# Substitutions in a nanobody directed at an Immunity protein 30 domain

The target is an Immunity protein 30 domain-containing protein from Enterobacterales: MDIRHQYNEALNKLEEHVNDGLRDLINIYCVAIDSFENDIVDSIALYVIDMGNKDTCRYLEEILSVKEDPYLVKEFNEWIKEIKKKN

The starting binder is a nanobody (VHH): EVQLVESGGGLVQPGGSLRLSCAASGFTFKIQIMSWVRQAPGKGLEWVATISGFGSLTYYVDSVKGRFTISRDNAKKSLYLQMNSLRAEDTAVYYCARLGGGSRYYSGEIGIAHRGQGTLVTVSS

Predicted complex (target, then binder):
């Protein structure tokens, strides 16, 4: 599975379907955080915080309900906090 | 095809101000993370500032924080850099660039193929 290819496809979705694109980027983040693709990981955080909305926060909370990775818990809670500040 | 055209450079005395502009075409500007980078005489490229697609997140190299402001107008497909309190070490050719997945602190070189000829800023008394 080519993470960079999936990332580029998710960016294409952002142009027309923001919620679907952001959900795809979040899924890629969950897989990529243990990879050497640090540029993708950092970029996803920027897209999610910048473009996120209630749908994005709901999706992050769904993932947090089943994932216990301390790094993801910390990052996703921070993203939710930043998204809510802008709404 | 991607085009980026920088303008607004010039000669200015220390402490002065300039506003740089970048006109963009050939891509979906409003989602693209954009950066300013600069190249001083005889030096490599240095990242200056980055702005997210909707503009809610901005980042700066420490040497320009508090003096420079990056902004964008997505309706006009334009990127800006307001430079205040200019110093001699800010002398450089300034380029706008598309950030193709690099760190929010670093452009990650994808933008070299997608930058114009730059605009020269000279800060001299």
């Amino acid at each position: 599975m080519d993470i960079r290819h999936q990332y580029n496809e998710a960016l294409n979705k952002l142009e027309e379907h923001v919620n679907d694109g952001l959900r795809d980027l979040i899924n890629i983040y969950c897989v990529a955080i243990d990879s050497f693709e640090n540029d993708i990981v950092d970029s996803i955080a920027l897209y999610v915080i910048d473009m996120g909305n209630k749908d994005t926060c709901r999706y992050l909370e769904e993932i947090l309900s089943v994932k216990e990775d301390p790094y993801l818990v910390k990052e996703f809670n921070e993203w939710i906090k930043e998204i809510k500040k802008k709404n | 095809e991607v085009q980026l055209v920088e303008s607004g450079g010039g000669l200015v005395q220390p402490g002065g101000s300039l506003r740089l502009s970048c006109a963009a075409s050939g891509f979906t500007f409003k989602i693209q993370i954009m950066s300013w980078v600069r190249q001083a005489p005889g030096k490599g490229l240095e990242w200056v500032a980055t702005i997210s697609g909707f503009g809610s997140l901005t980042y700066y190299v420490d040497s320009v924080k508090g003096r420079f402001t990056i902004s964008r107008d997505n309706a006009k497909k334009s990127l800006y850099l307001q430079m205040n309190s200019l110093r001699a070490e800010d002398t450089a050719v300034y380029y706008c660039a598309r950030l193709g997945g690099g760190s929010r602190y670093y452009s990650g070189e994808i933008g070299i193929a997608h930058r114009g000829q730059g605009t020269l800023v000279t800060v001299s008394s």

The site lies on the target's helices. Target L46, Y47, I49 and M51 form a largely nonpolar patch around the acidic D50, while E15 and K86 offer further polar contacts. The binder meets this surface through its loops CDR1, CDR2 and CDR3. Residues are numbered sequentially along each chain, without an antibody scheme.

All structures and effects on binding are computed predictions, not measurements. Each design is compared with the parent sequence, meaning the best design up to that point.

## 1. S56K and Y59W

The binder is altered by S56K and Y59W, and its predicted grip on the target loosens. In the parent's CDR2, S56 hydrogen-bonds to target D50 and K86, while Y59 rests on target L46. Lysine may be repelled by K86, and tryptophan may be too bulky, but the new complex is too uncertain to show either. Neither substitution is kept.

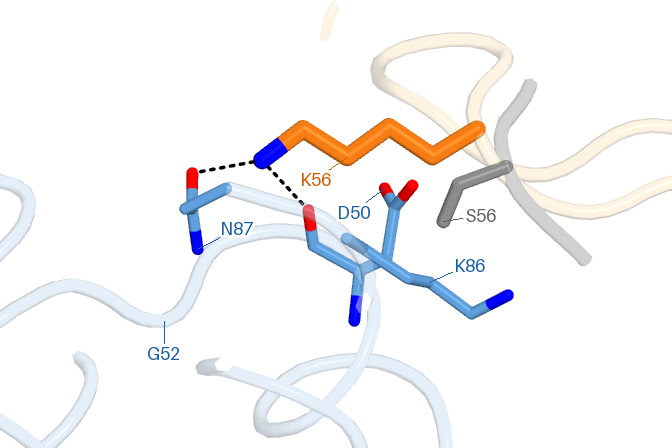
S56K is shown near target D50 and K86, with the old side chain gray, the new one orange and target residues blue. These views use one predicted model apiece and draw its polar contacts as dashes; the text follows the consensus of the predictions, so the two can differ.

## 2. T28N, I33Y and F54R

Swapped into the parent sequence, T28N, I33Y and F54R impair predicted binding. Binder T28 originally hydrogen-bonds to target E15, I33 lies against target L46 and Y47, and F54 covers target D50 and M51. The variant cannot be placed reliably. Tyrosine may crowd the space that isoleucine fills, although any of the three could be responsible.

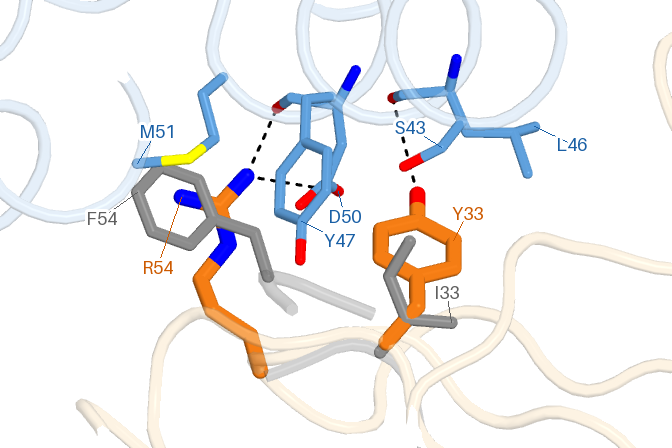
I33Y and F54R are shown with target L46, Y47, D50 and M51.

## 3. S52R, G55Y and Y59R

Compared with the parent sequence, the design carrying S52R, G55Y and Y59R is predicted to bind worse. It gives up the S52 hydroxyl that bonds to target D50, the Y59 ring on target L46, and a glycine that only grazes D50. No dependable arrangement emerges. Arginine complements aspartate in charge, but CDR2 may lack room for these larger side chains.

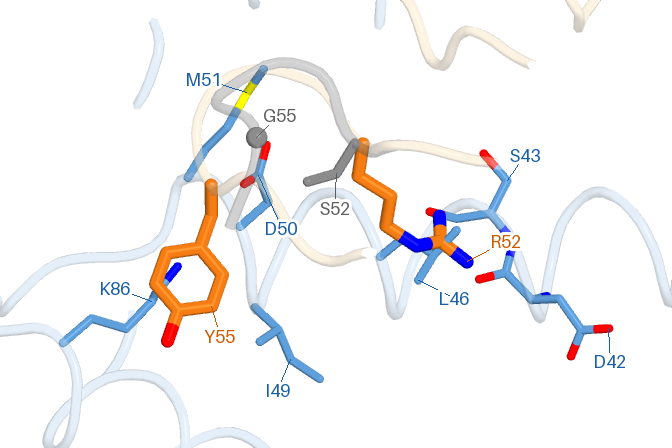
S52R and G55Y are overlaid on the parent's pose, near target L46, I49 and D50.

## 4. T28D and I33S

Altering the binder by T28D and I33S weakens its modelled hold on the target. The new contacts are uncertain, so the explanation rests on the old ones. Aspartate brings a negative charge to where T28 bonds with the acidic target E15, and serine removes most of the nonpolar surface that I33 presents to target L46 and Y47. The starting sequence remains the parent.

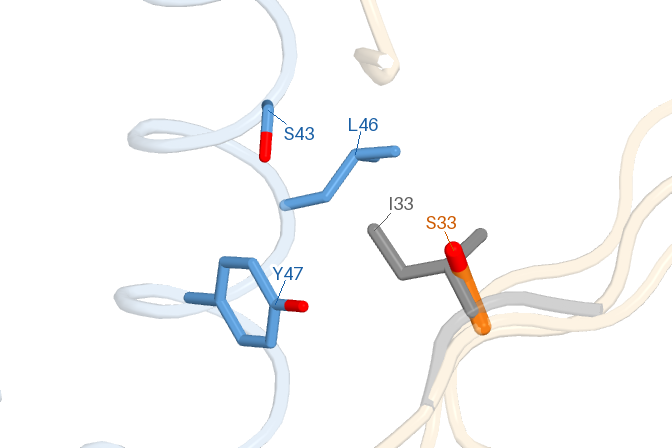
I33S is overlaid on the parent's pose, beside target S43, L46 and Y47.

## 5. F54R

Introduced alone into the parent sequence, F54R boosts predicted binding. Like phenylalanine, arginine lies against target D50 and M51 and bonds to D50 through the backbone. Elsewhere, binder S103 gains contact with target D42, and S56 loses its backbone bond to target D50.

Arginine's long stem can preserve packing while its charge plausibly suits the acidic surroundings. The loss in design 2 therefore probably involves T28N or I33Y. F54R is carried forward.

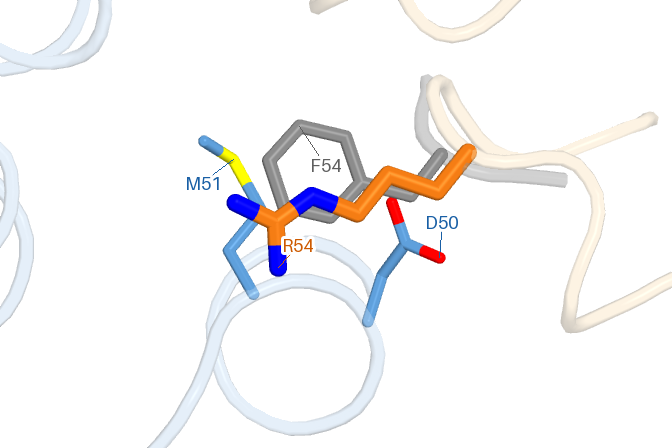
F54R is shown with target D50 and M51.

## 6. G53R and L57P

Against the new parent sequence, the design with G53R and L57P is predicted to bind far worse. In the parent, G53 makes a backbone hydrogen bond to target D50, and L57 sits on target L46 and I49. The variant has no well-defined placement. Proline may both remove leucine's packing and distort CDR2, while arginine may not fit where glycine does.

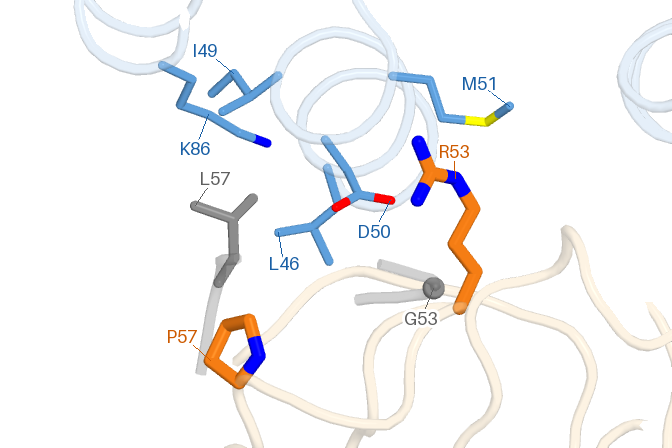
G53R and L57P are shown with target L46, I49, D50 and M51.

## 7. T28N, I33S and R54N

The binder is altered by T28N, I33S and R54N, which greatly loosens its predicted grip. These replace the residues that meet target E15, the S43, L46 and Y47 cluster, and the D50 and M51 pair, respectively. The resulting contacts cannot be trusted, but less nonpolar bulk at binder position 33 and the loss of reach and charge at 54 are both plausible costs.

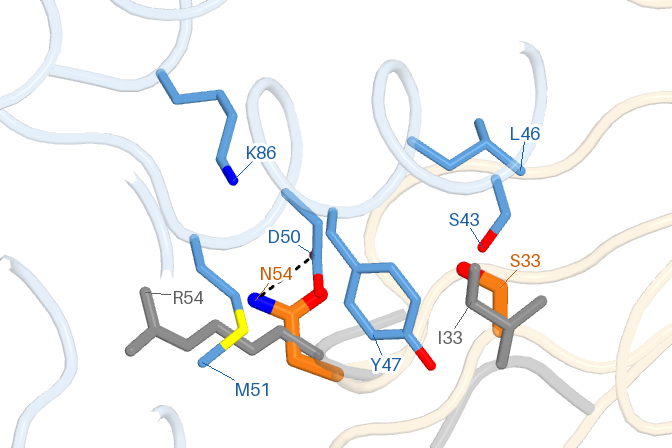
I33S and R54N are shown with target S43, L46, Y47, D50 and M51.

## 8. T28R and S56E

Swapped into the parent sequence, T28R and S56E severely impair computed binding. Each replaces a small hydrogen-bonding residue with a long, charged one. Arginine might be expected to pair with target E15, and glutamate with target K86, yet no reliable complex results. Binder position 56 also faces target D50, so a charge of either sign there has a like-charged neighbour, which may contribute to the loss.

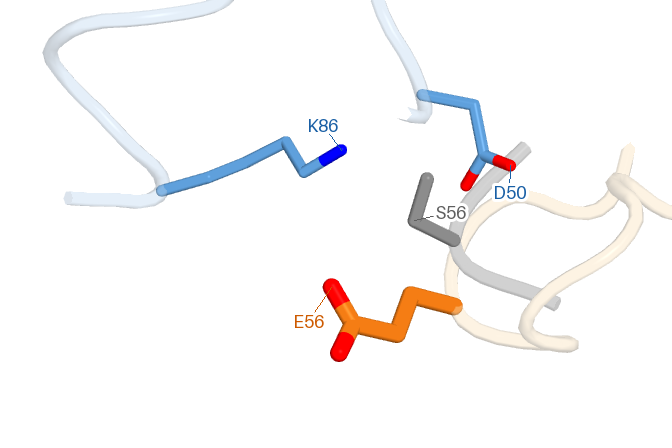
S56E is shown with target D50 and K86.

## 9. G53P and G100Y

Relative to the parent sequence, the design with G53P and G100Y is predicted to bind far better. Binder position 53 trades a backbone hydrogen bond to target D50 for packing against target Y47, D50 and M51. In CDR3, G100's backbone bonds to target Y7 and S43 disappear, and the tyrosine only brushes target R4 and D39. Binder I31 gains a backbone bond to target Y47, S56 recovers its backbone bond to target D50, and S103 eases away from target D42.

The contacts suggest that proline fills a small space and stiffens CDR2, but the two substitutions are not tested separately. Both are carried forward.

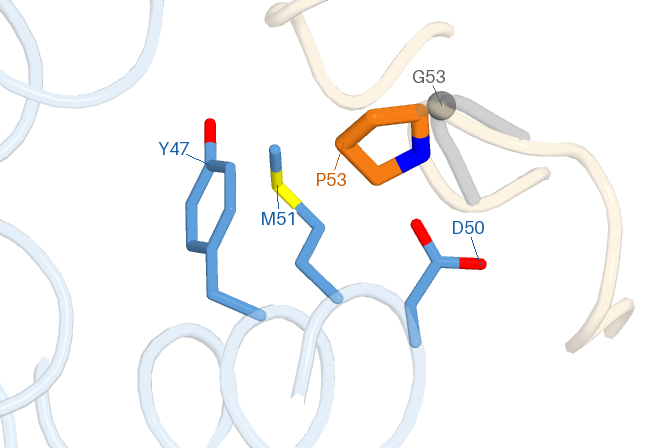
G53P is shown with target Y47, D50 and M51.

## 10. I33V and S56T

The binder receives I33V and S56T, and its predicted hold becomes much weaker. Valine still meets target L46 and Y47 and adds a backbone bond to Y47, but it no longer reaches target S43. Threonine retains the bonds to target D50 but touches target K86 without bonding to it. Binder G102 also loses its backbone bond to target S43, while Y100 settles against target R4. Even differences of one methyl group appear to matter here, although the share of each is unknown.

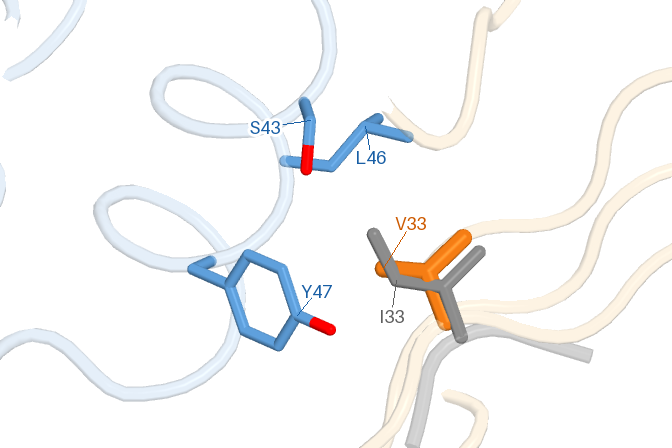
I33V is shown with target S43, L46 and Y47.

## 11. R104H

Placed in the parent sequence, R104H leaves predicted binding about the same. The CDR3 arginine rests on target L46, whereas histidine hardly reaches it. Binder S103 gains a hydrogen bond to target D42. Either this offsets the lost packing or neither contact matters much. The parent keeps R104.

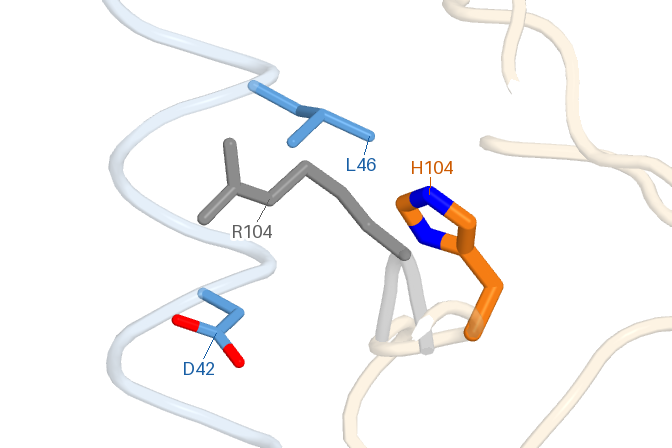
R104H is shown with target D42 and L46.

## 12. R104K

Set beside the parent sequence, the R104K design is roughly equivalent in predicted binding. Lysine retains the positive charge but makes no persistent contact with the target. Together with the histidine result, this suggests that binder R104 adds little by touching target L46. The parent is unchanged.

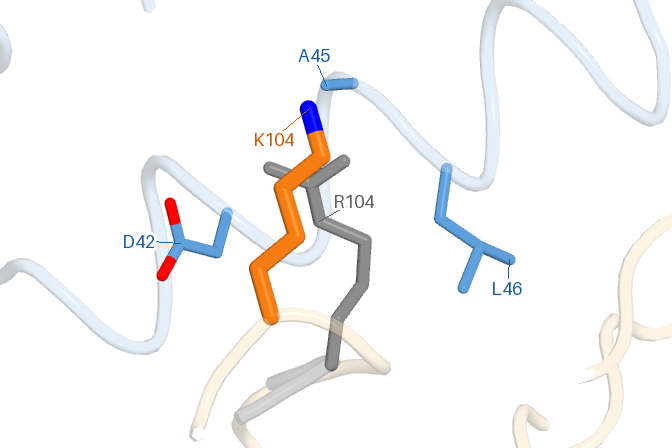
R104K is shown with target D42, A45 and L46.

## 13. S56R and S103L

The binder is altered by S56R and S103L, and its computed grip loosens. Arginine keeps backbone-mediated bonding to target D50, but replaces serine's hydrogen bond to target K86 with a close approach of positive charges. Leucine packs against target D42 and L46, where serine only skims D42, and binder R104 loses contact with L46. Repulsion from K86 is a reasonable explanation, though the CDR3 rearrangement may contribute.

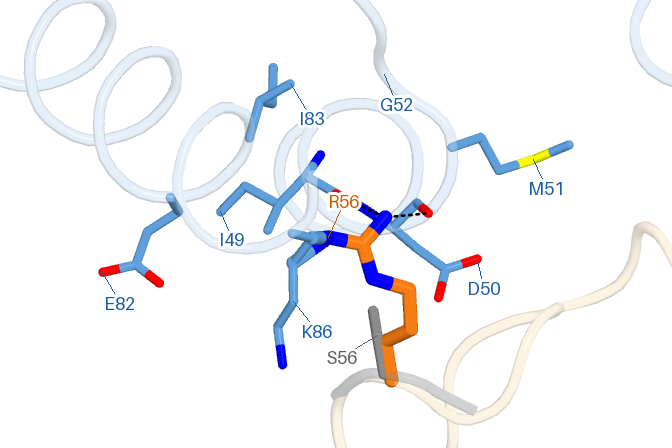
S56R is shown with target I49, D50, M51 and K86.

## 14. I33H and Y59I

Swapped into the parent sequence, I33H and Y59I sharply reduce predicted binding. Both original residues press on target L46, and I33 also meets target S43 and Y47. The variant's position is unresolved. A polar ring at binder position 33 and a shorter side chain at 59 may leave L46 poorly covered.

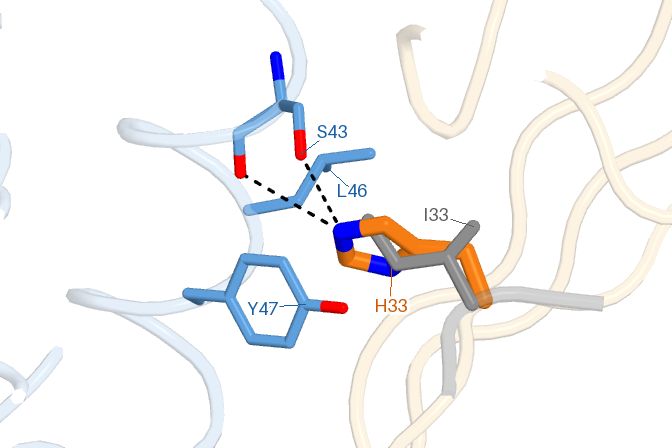
I33H is shown with target S43, L46 and Y47.

## 15. I31V, Q32Y and P53W

Compared with the parent sequence, the design with I31V, Q32Y and P53W is expected to bind far worse. In the parent, I31 lies against target L14 and E15, Q32 makes only glancing contact with target Y47, and P53 nestles against target Y47, D50 and M51. No trustworthy new contacts are available. Tryptophan probably exceeds the space that proline occupies, and valine may reach L14 less well.

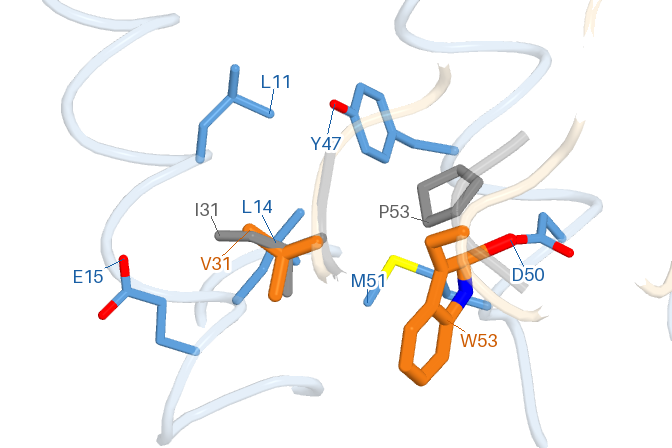
I31V and P53W are shown with target L14, E15, Y47, D50 and M51.

## 16. T28D and P53G

Altering the binder by T28D and P53G greatly weakens its predicted grip. Glycine removes the ring that contacts target Y47, D50 and M51, and aspartate may repel target E15. The complex is poorly defined even though binder Y100 remains. This fits a useful role for proline but does not establish one, since T28D also accompanies the loss in design 4.

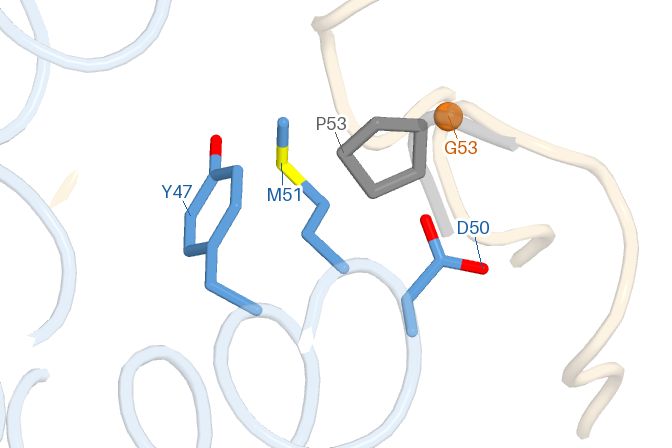
P53G is shown with target Y47, D50 and M51.

## 17. I33T

Introduced into the parent sequence, I33T severely impairs predicted binding. Threonine hydrogen-bonds to target Y47 through both side chain and backbone, but isoleucine's packing against target S43, L46 and Y47 is gone. Binder G102 loses its bond to target S43, and R104 leaves target L46. New contacts from binder S52 to target L46 and binder Y106 to target D39 do not compensate.

This single substitution isolates position 33, and it suggests that hydrogen bonds cannot replace a well-fitted nonpolar side chain there.

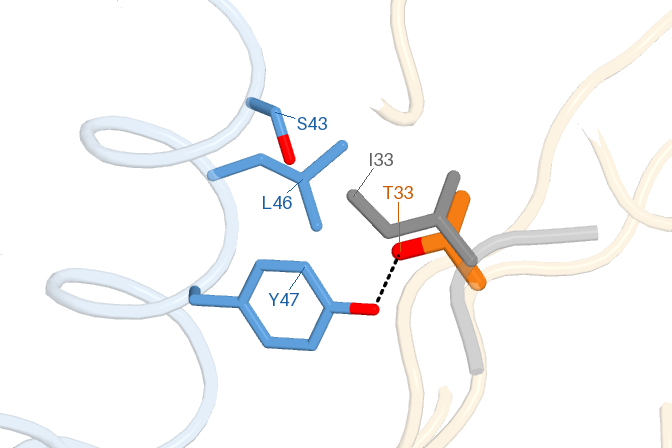
I33T is shown with target S43, L46 and Y47.

## 18. Y100R, G111N and A113E

Against the parent sequence, the design with Y100R, G111N and A113E is predicted to bind better. Where tyrosine only brushes target R4 and D39, arginine packs against R4 and forms a backbone hydrogen bond to it, despite their like charges. Binder positions 111 and 113 have no lasting target contact before or after. The closer fit may outweigh the repulsion, or the other substitutions may help shape CDR3. All three are kept.

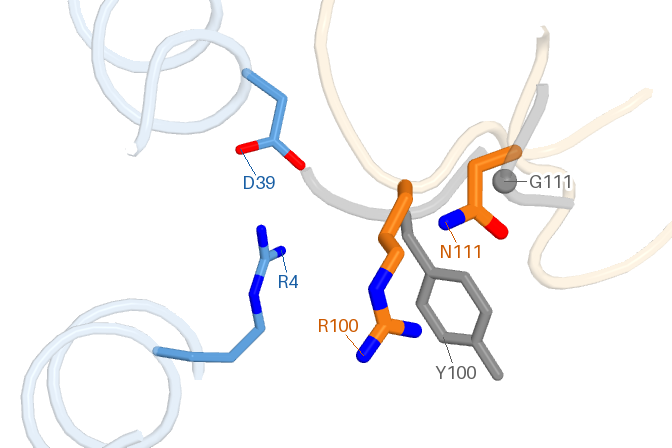
Y100R and G111N are shown with target R4 and D39.

## The resulting binder

Design 18 is the best overall and is predicted to bind far better than the start. It carries G53P, F54R, G100R, G111N and A113E, and its interface is modelled with confidence.

Its sequence is: EVQLVESGGGLVQPGGSLRLSCAASGFTFKIQIMSWVRQAPGKGLEWVATISPRGSLTYYVDSVKGRFTISRDNAKKSLYLQMNSLRAEDTAVYYCARLRGGSRYYSGEINIEHRGQGTLVTVSS

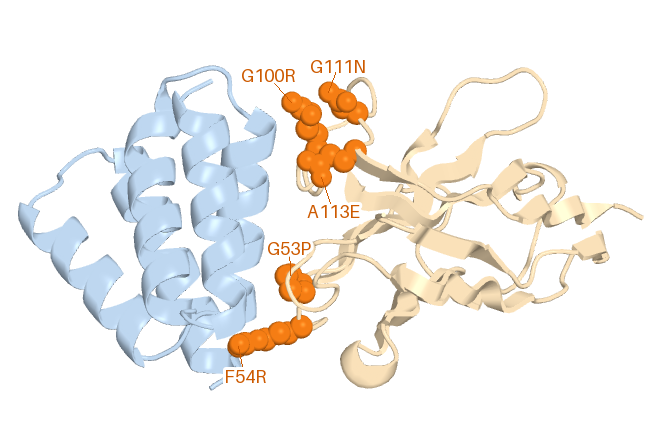
The whole final complex is shown with the target pale blue, the binder pale orange and side chains that differ from the start as orange spheres.

## What this target wants from a binder

The predictions favor a close fit of CDR1 and CDR2 around target L46, Y47, D50 and M51. The clearest preference is for isoleucine at binder position 33, since every design with a smaller, more polar or aromatic residue there fares worse. Arginine is favored over phenylalanine at 54, beside target D50. With less certainty, because the substitutions come in groups, the predictions favor a compact proline at 53, small hydroxyl-bearing residues at 28, 52 and 56, and retained packing from binder I31, L57 and Y59.

CDR3 appears more tolerant. Position 104 accepts histidine or lysine, and arginine at 100 is favored in company with N111 and E113. The predictions argue against bulky residues at binder positions 52 and 53, either charge at 56 between target D50 and K86, and any exchange of nonpolar packing at 33 for hydrogen bonds.